Q: The target is LSm3, a U6 snRNA-associated Sm-like protein: MADEVDQQQTTNTVEEPLDLIRLSLDERIYVKMRNDRELRGRLHAYDQHLNMILGDVEETVTTIEIDEETYEEIYKSTKRNIPMLFVRGDGVVLVAPPLRVG

The starting design is an 80-residue minibinder: GPPPGELRIDEDGEVILGEISPEEFHEVLDKISIKALEELLELLIKHKKYELFYDIAEKLSKNPKYKKIAERIIKKAKSQ

This is the structural model for those sequences.
């Protein structure tokens, strides 16, 4: 096993998601959910199962539709703001610092 | 609506639950909702988010469905 490469990636991103979440308390956090749903919000609370309480949340949901005439994939995104959201940990794929554009 | 098992609280304090199967709608939905509310409020206490906890708990206490659980959790928090 290439432990040195895996350990560097694991240390930074994969092995300890709870460490990132703990450091993000009272800060904004990015959460990727299983259903093409992304959340950016302030982390108010969490537990060991990645259940989280987020505030001032921006939710982005992306769906793919097929144009019946051209057969092209059409990506549609819907954004909404959620003042308070309880996130179940069993739907979480990834947590990260939020990405900012601009 | 929210994804299954998800709980949202809007700006007016209205609690919105995710989808539950039609076969489980009546009793299971209410029981799951109560547990989710308790977990939410207990997480806020665990992380010492008392201002947010009381704000949410007071909004919930105005809803007859959740009044008793909100009052119980508020009493528990004050005893600490």
């Amino acid at each position: 096993m290439a432990d040195e490469v895996d350990q560097q990636q694991t240390t930074n991103t994969v092995e300890e998601p709870l460490d990132l979440i703990r450091l993000s308390l009272d800060e904004r956090i990015y959460v990727k959910m299983r259903n093409d749903r992304e959340l950016r919000g302030r982390l108010h609370a969490y537990d060991q199962h990645l259940n989280m309480i987020l505030g001032d949340v921006e939710e982005t949901v992306t769906t793919i539709e097929i144009d019946e005439e051209t057969y092209e994939e059409i990506y549609k995104s819907t954004k909404r703001n959620i003042p308070m959201l309880f996130v179940r940990g069993d739907g979480v794929v990834l947590v990260a610092p939020p990405l900012r554009v601009g | 609506g929210p994804p299954p098992g998800e709980l949202r609280i809007d700006e007016d304090g209205e609690v919105i639950l995710g989808e539950i199967s039609p076969e489980e709608f009546h009793e299971v939905l209410d029981k799951i909702s109560i547990k989710a509310l308790e977990e939410l409020l207990e997480l806020l206490i665990k992380h010492k988010k008392y201002e947010l906890f009381y704000d949410i708990a007071e909004k919930l206490s105005k809803n007859p469905k959740y009044k008793k659980i909100a009052e119980r959790i508020i009493k528990k928090a004050k005893s600490q």

How does it sit?

A: Every structure and binding outcome here is computed, not measured. The binder's first strand pairs with a target strand, L7 making backbone hydrogen bonds with target F86 and I9 with target M84. Binder E6 and R8 form salt bridges with target R37 and E59. On the binder's second helix, L40, L43 and L44 lie against target I53, while the third helix reaches target H44 and M84.

Q: Binder E11 rests on target P83, H47 on target A45 and Y46, with a hydrogen bond to the Y46 backbone, and I56 on target M84. Are E11F, H47W and I56F together likely to harm binding?

A: Yes, likely harmful. No reliable placement emerges. The bulky rings may crowd the interface, but no single mutation can be blamed.

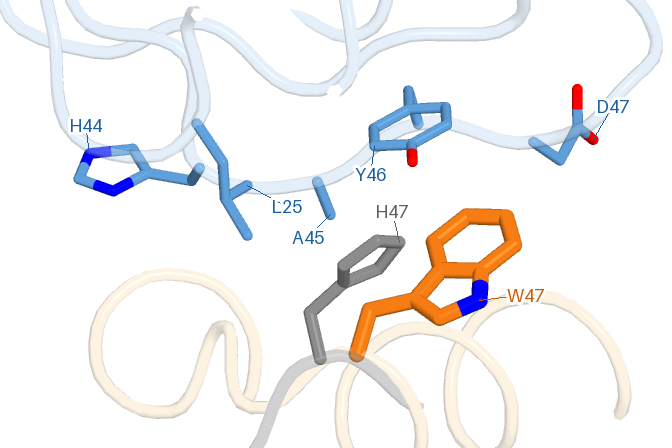
H47W overlaid on the starting pose near target H44, A45 and Y46, with the old side chain gray, the new one orange and target residues blue. These views use one predicted model apiece and draw its polar contacts as dashes; the discussion ignores those that don't recur across predictions.

Q: Binder I9 pairs with and packs against target M84, while K49 forms a salt bridge with target D26 and touches target H44. Would I9T with K49L be a gain or a loss?

A: A predicted loss, with the binder's position left uncertain. Threonine offers less nonpolar surface and leucine cannot form the salt bridge; either could matter.

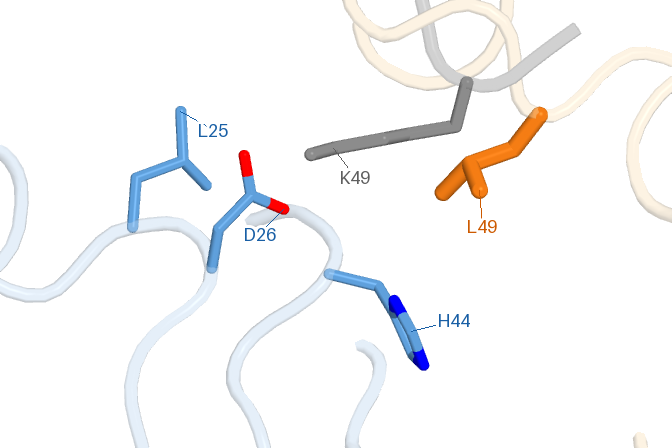
K49L beside target L25, D26 and H44.

Q: E39, on the second helix, only grazes target F86. Is the E39K variant expected to bind worse than the starting design?

A: No, far better, and it becomes the reference, the best design so far. The pose shifts, and K39 lies against target H44 and A45. Binder E6 gains target V87, L7 gains target M84, and E11 hydrogen-bonds to target N81. Binder L40 loses its packing on target F86, as do L43 and L44 on target I53. Lysine's long chain and positive charge may suit this seating better than an acid does.

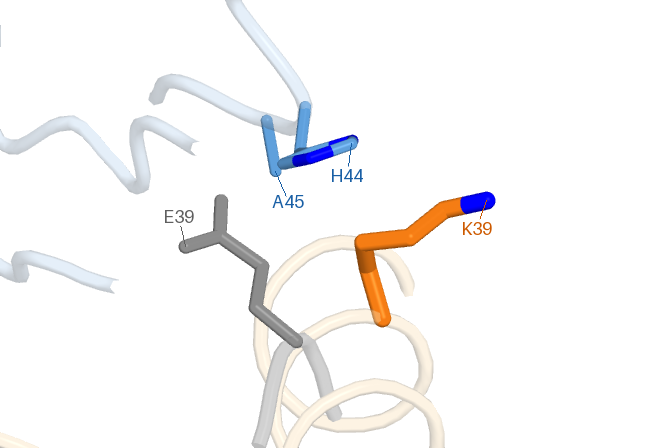
E39K near target H44 and A45, with the old binder overlaid on the new pose.

Q: Binder I9 holds target M84, E11 bonds to target N81, and K31 skims target D47 and H49. Are I9K, E11K and K31R together likely to be harmful?

A: Yes, likely very harmful. The complex has no dependable arrangement. A charge at nonpolar position 9 is a plausible cause, though the other mutations may contribute.

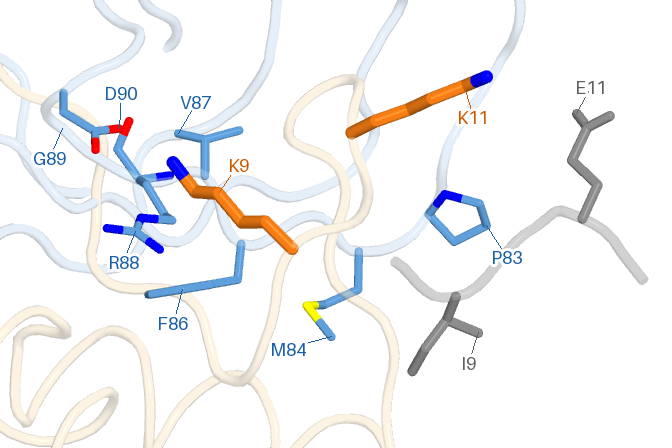
I9K and E11K overlaid on the reference pose near target P83, M84 and F86.

Q: Binder K39 lies against target H44 and A45. Would K39D be a gain or a loss?

A: A loss in predicted binding. The binder sits differently, with D39 in a salt bridge to target R88. Both acids tried here trail lysine, suggesting that negative charge favors a poorer seating.

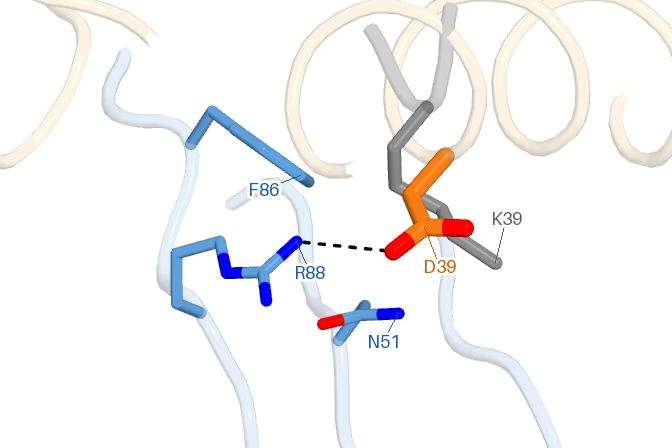
K39D near target N51, F86 and R88, with the old binder overlaid on the new pose.

Q: Binder I9 meets target M84 through both backbone and side chain. Is the I9G variant predicted to bind worse than the reference?

A: Yes, far worse, and it finds no convincing pose. Glycine keeps the backbone's hydrogen-bonding groups but removes the side chain and adds flexibility. Isoleucine probably both supplies packing and steadies the strand.

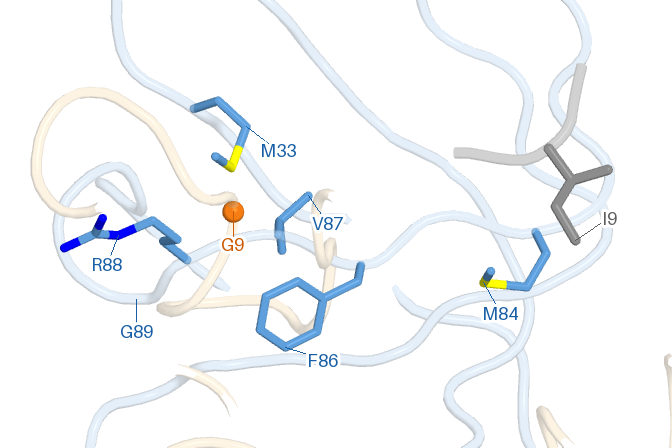
I9G overlaid on the reference pose near target M33, M84 and F86.

Q: On the second helix, K35 has no lasting target contact, and A36 just brushes target A45, Y46 and I53. Are K35R and A36I together likely to hurt?

A: No, likely beneficial, and both enter the reference. I36 nestles against target A45, Y46, D47, N51, I53 and F86, and binder K39 gains target I53. R35 only skims target Y46. Isoleucine seems to fill space that alanine leaves empty, although the pair is never separated.

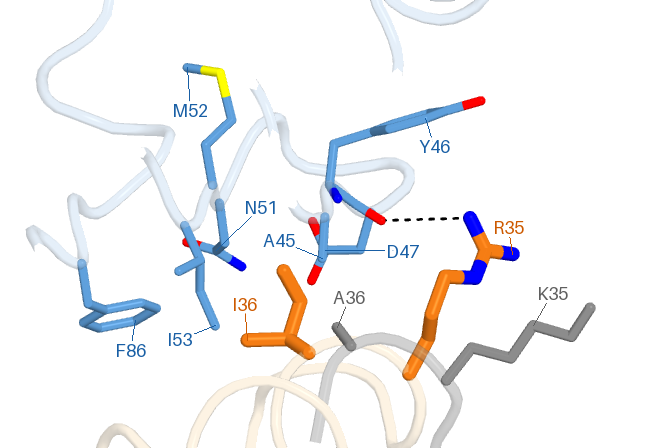
A36I and K35R near target Y46, D47, N51, I53 and F86.

Q: Binder L7 pairs with target F86, D10 grazes target P83, and K39 lies on target H44, A45 and I53. Would L7V, D10Y and K39H be a gain or a loss?

A: A large predicted loss. The pose shifts, V7 keeps no stable contact, and Y10 and H39 merely brush target I82 and D47, respectively. Binder L40 and L44 gain packing on target I53, but V28 loses target F86 and R88. Disturbing the strand and helix anchors together may explain it.

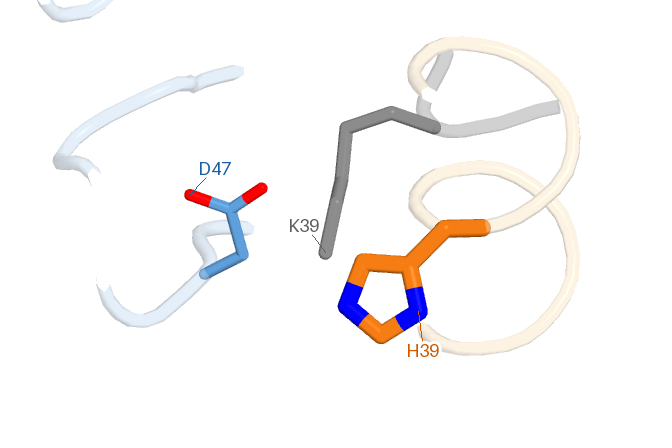
K39H near target D47, with the old binder overlaid on the new pose.

Q: Binder L7 holds target F86, E11 bonds to target N81, and L40 lightly touches target I53 and M84. Is the L7I, E11V, L40A variant expected to bind worse than the reference?

A: Yes, much worse. In a different pose, A40 meets target I53 and F86, but I7 and V11 have no consistent partner. The new packing apparently cannot replace the lost hydrogen bonds.

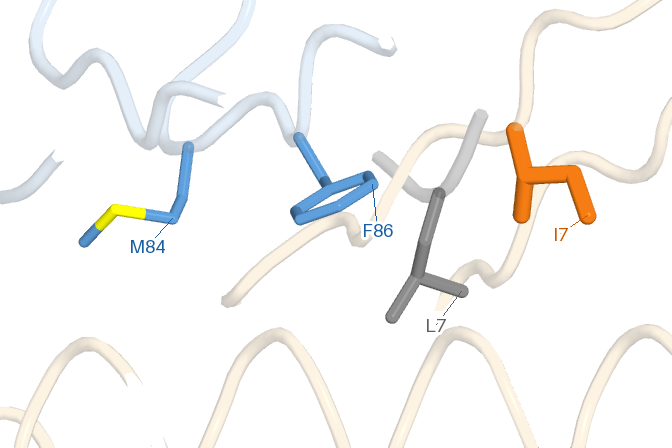
L7I beside target M84 and F86.

Q: With L7 on target F86 and E11 on target N81, binder V28 rests on target F86 and R88 from the first helix. Are L7F, E11F and V28Y together likely to be harmful?

A: Yes, likely very harmful. F7 keeps the strand pairing, F11 meets target M84, and Y28 hydrogen-bonds to target N51 and the G89 backbone. Binder E6 loses target V87, and R8 loses target I82. With gains and losses mixed, the contacts do not explain so large a drop.

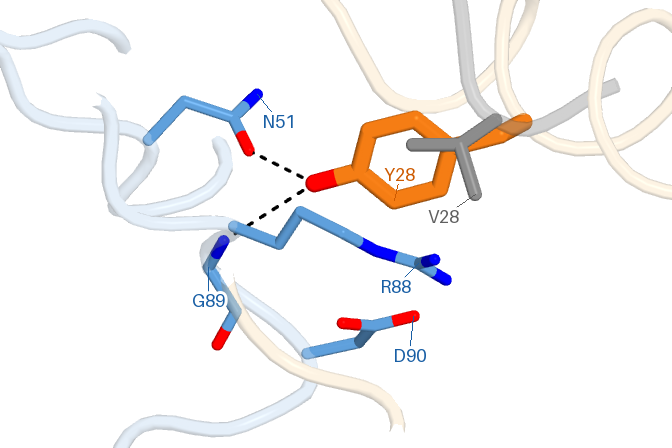
V28Y near target N51, R88, G89 and D90, with the old binder overlaid on the new pose.

Q: Binder G5 skims target F86 and R88, and L7 pairs with that F86. Binder R8 forms a salt bridge with target E59 and lies on target I82 and L85, near the like charges of target R37 and R80. Would G5Q, L7D and R8E be a gain or a loss?

A: A heavy predicted loss. The binder sits elsewhere, and none of the new residues holds the target. Probably aspartate is a poor partner for the F86 ring, and reversing the charge at position 8 forfeits the salt bridge.

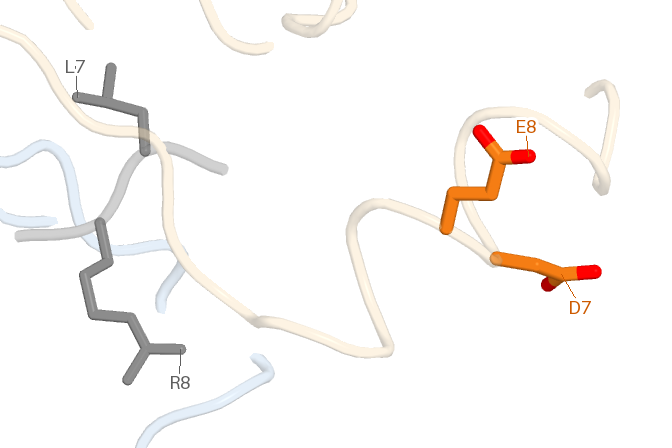
R8E and L7D, with the old binder overlaid on the new pose and no target residue near enough to draw.

Q: Binder G5 and L7 sit by target F86, and K39 by target H44, A45 and I53. Is the G5L, L7F, K39M variant predicted to bind worse than the reference?

A: Yes, far worse, with no trustworthy placement. Methionine keeps a long chain but drops the charge, while the strand gains bulk. These possible causes cannot be told apart.

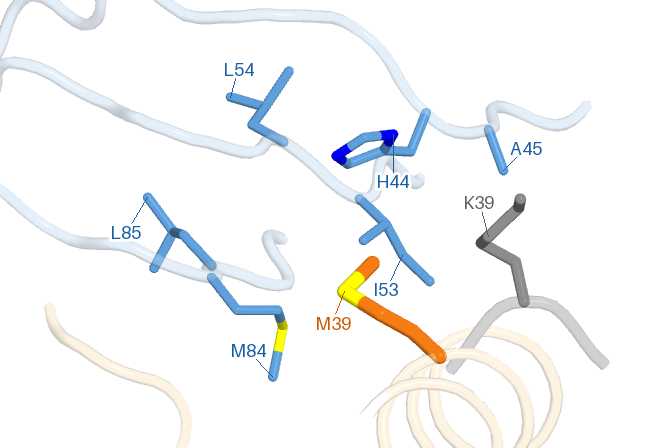
K39M overlaid on the reference pose near target H44, A45 and I53.

Q: I32, in a binder loop, packs against target N51 and F86. Is I32T likely to be harmful?

A: No, likely neutral, and the reference keeps isoleucine. T32 only brushes target D47 and F86, so close packing here seems dispensable.

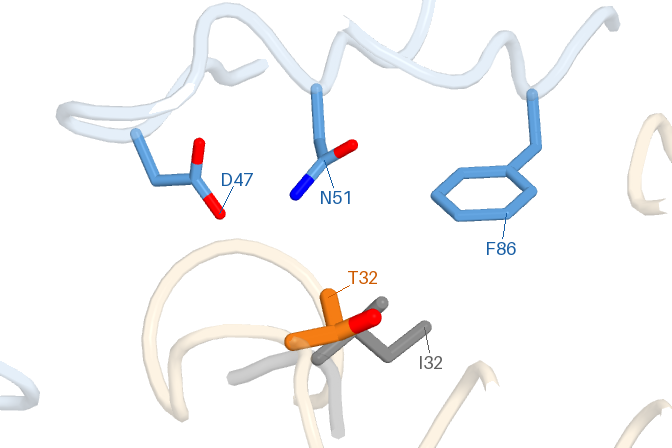
I32T beside target D47, N51 and F86.

Q: Binder D12 and G18 make no regular target contact, and H47 now grazes target P83 and M84. Would D12N, G18A and H47F be a gain or a loss?

A: A predicted gain, and all three join the reference. F47 settles against target P83 and M84, while N12 and A18 stay off the interface. Binder L40 gains target I53, and P3 loses target R37. A nonpolar ring plausibly suits proline and methionine, though the other mutations could help through the binder's fold.

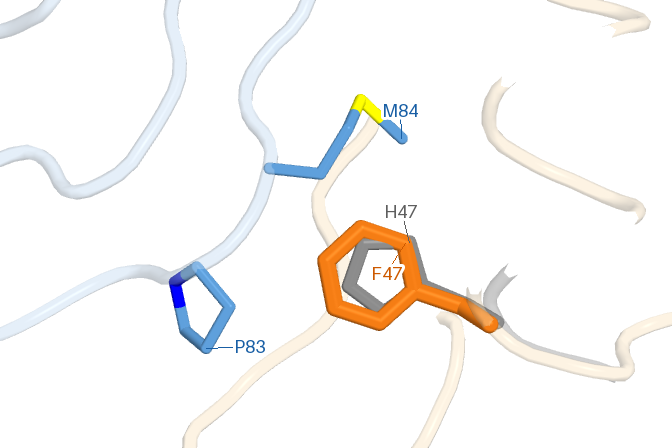
H47F beside target P83 and M84.

Q: Binder K39 covers target H44, A45 and I53, and F47 covers target P83 and M84. Is the K39L, F47T variant expected to bind worse than the reference?

A: Yes, much worse, and its position cannot be pinned down. Losing the long charged chain, the ring or both may loosen the second helix's grip.

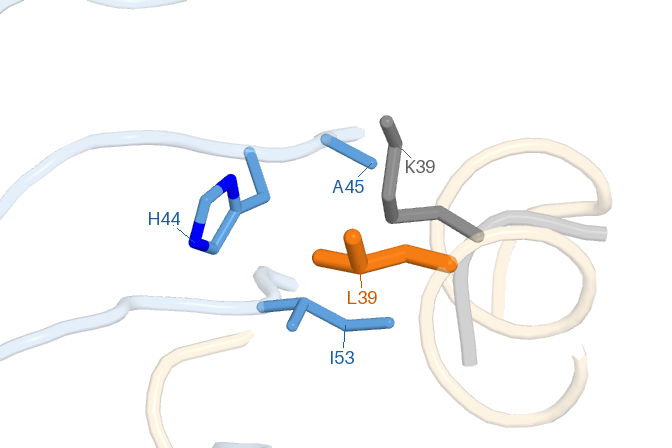
K39L overlaid on the reference pose near target H44, A45 and I53.

Q: Binder L43 rests on target H44 and M84. Is L43F likely to hurt binding?

A: No, likely neutral, so leucine stays. F43 keeps those partners and adds target I53, but binder F47 loses target M84, and E6 trades target V87 for L85 while nearing the like charge of target E59. The changes may cancel out.

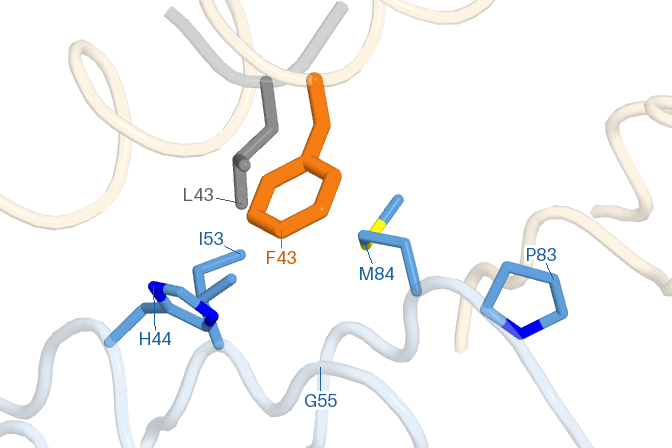
L43F beside target H44, I53, P83 and M84.

Q: Binder L7 pairs with target F86, and F47 lies on target P83 and M84. Would L7I with F47I be a gain or a loss?

A: A large predicted loss. I7 keeps its pairing and packing, but I47 no longer holds the target. Binder F25 and V28 lose target F86, and I32 loses target N51, while E24 gains a salt bridge with target R88. Isoleucine may be too short at 47, or its branching at 7 may unsettle the packing around F86.

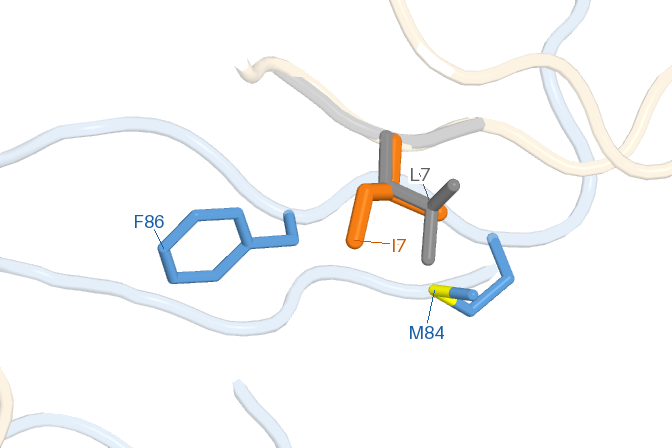
L7I beside target M84 and F86.

Q: F25, on the first helix, packs against target F86. Is the F25Y variant predicted to bind worse than the reference?

A: Yes, far worse. Y25 has no persistent target contact, and binder V28 also loses target F86. The only addition is a hydroxyl, which probably fits badly in this nonpolar cluster.

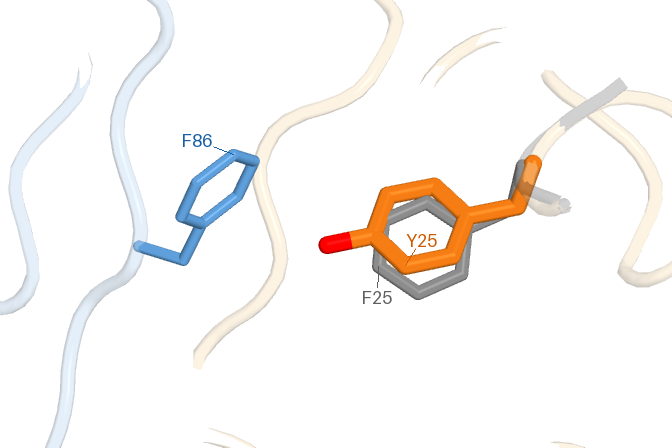
F25Y beside target F86.

Q: Which design is best overall?

A: The one carrying D12N, G18A, K35R, A36I, E39K and H47F: GPPPGELRIDENGEVILAEISPEEFHEVLDKISIRILEKLLELLIKFKKYELFYDIAEKLSKNPKYKKIAERIIKKAKSQ

It is predicted to bind far better than the start, with a confidently modelled interface.

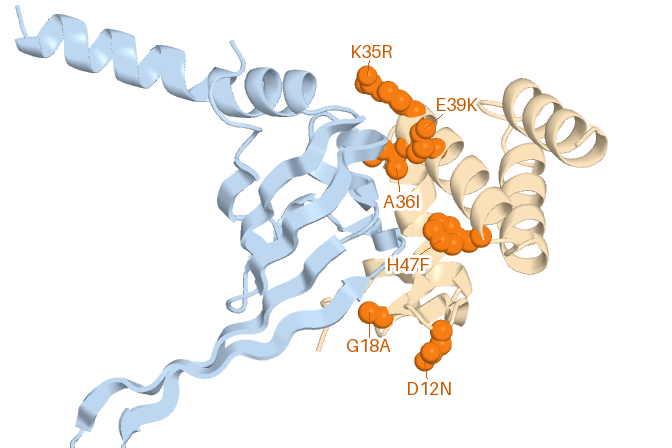
The final complex, with the target pale blue, the binder pale orange and side chains that differ from the start as orange spheres.

Q: What does this target want from a binder?

A: The predictions favor a strand paired with target M84 and F86 through nonpolar L7 and I9, flanked by salt bridges from binder E6 and R8 to target R37 and E59. They also favor hydrophobic packing around target F86 from binder F25, V28 and I36. Along the second helix, they prefer lysine at 39, against target H44, A45 and I53, and phenylalanine at 47, against target P83 and M84.

Single mutations give the clearest support for I9, F25 and K39; the case for L7, I36 and F47 rests on combined changes. Binder position 32 tolerates threonine, and 43 phenylalanine. The predictions argue against glycine at 9, tyrosine at 25 and acids at 39, and neither design that adds several aromatic rings at once improves predicted binding.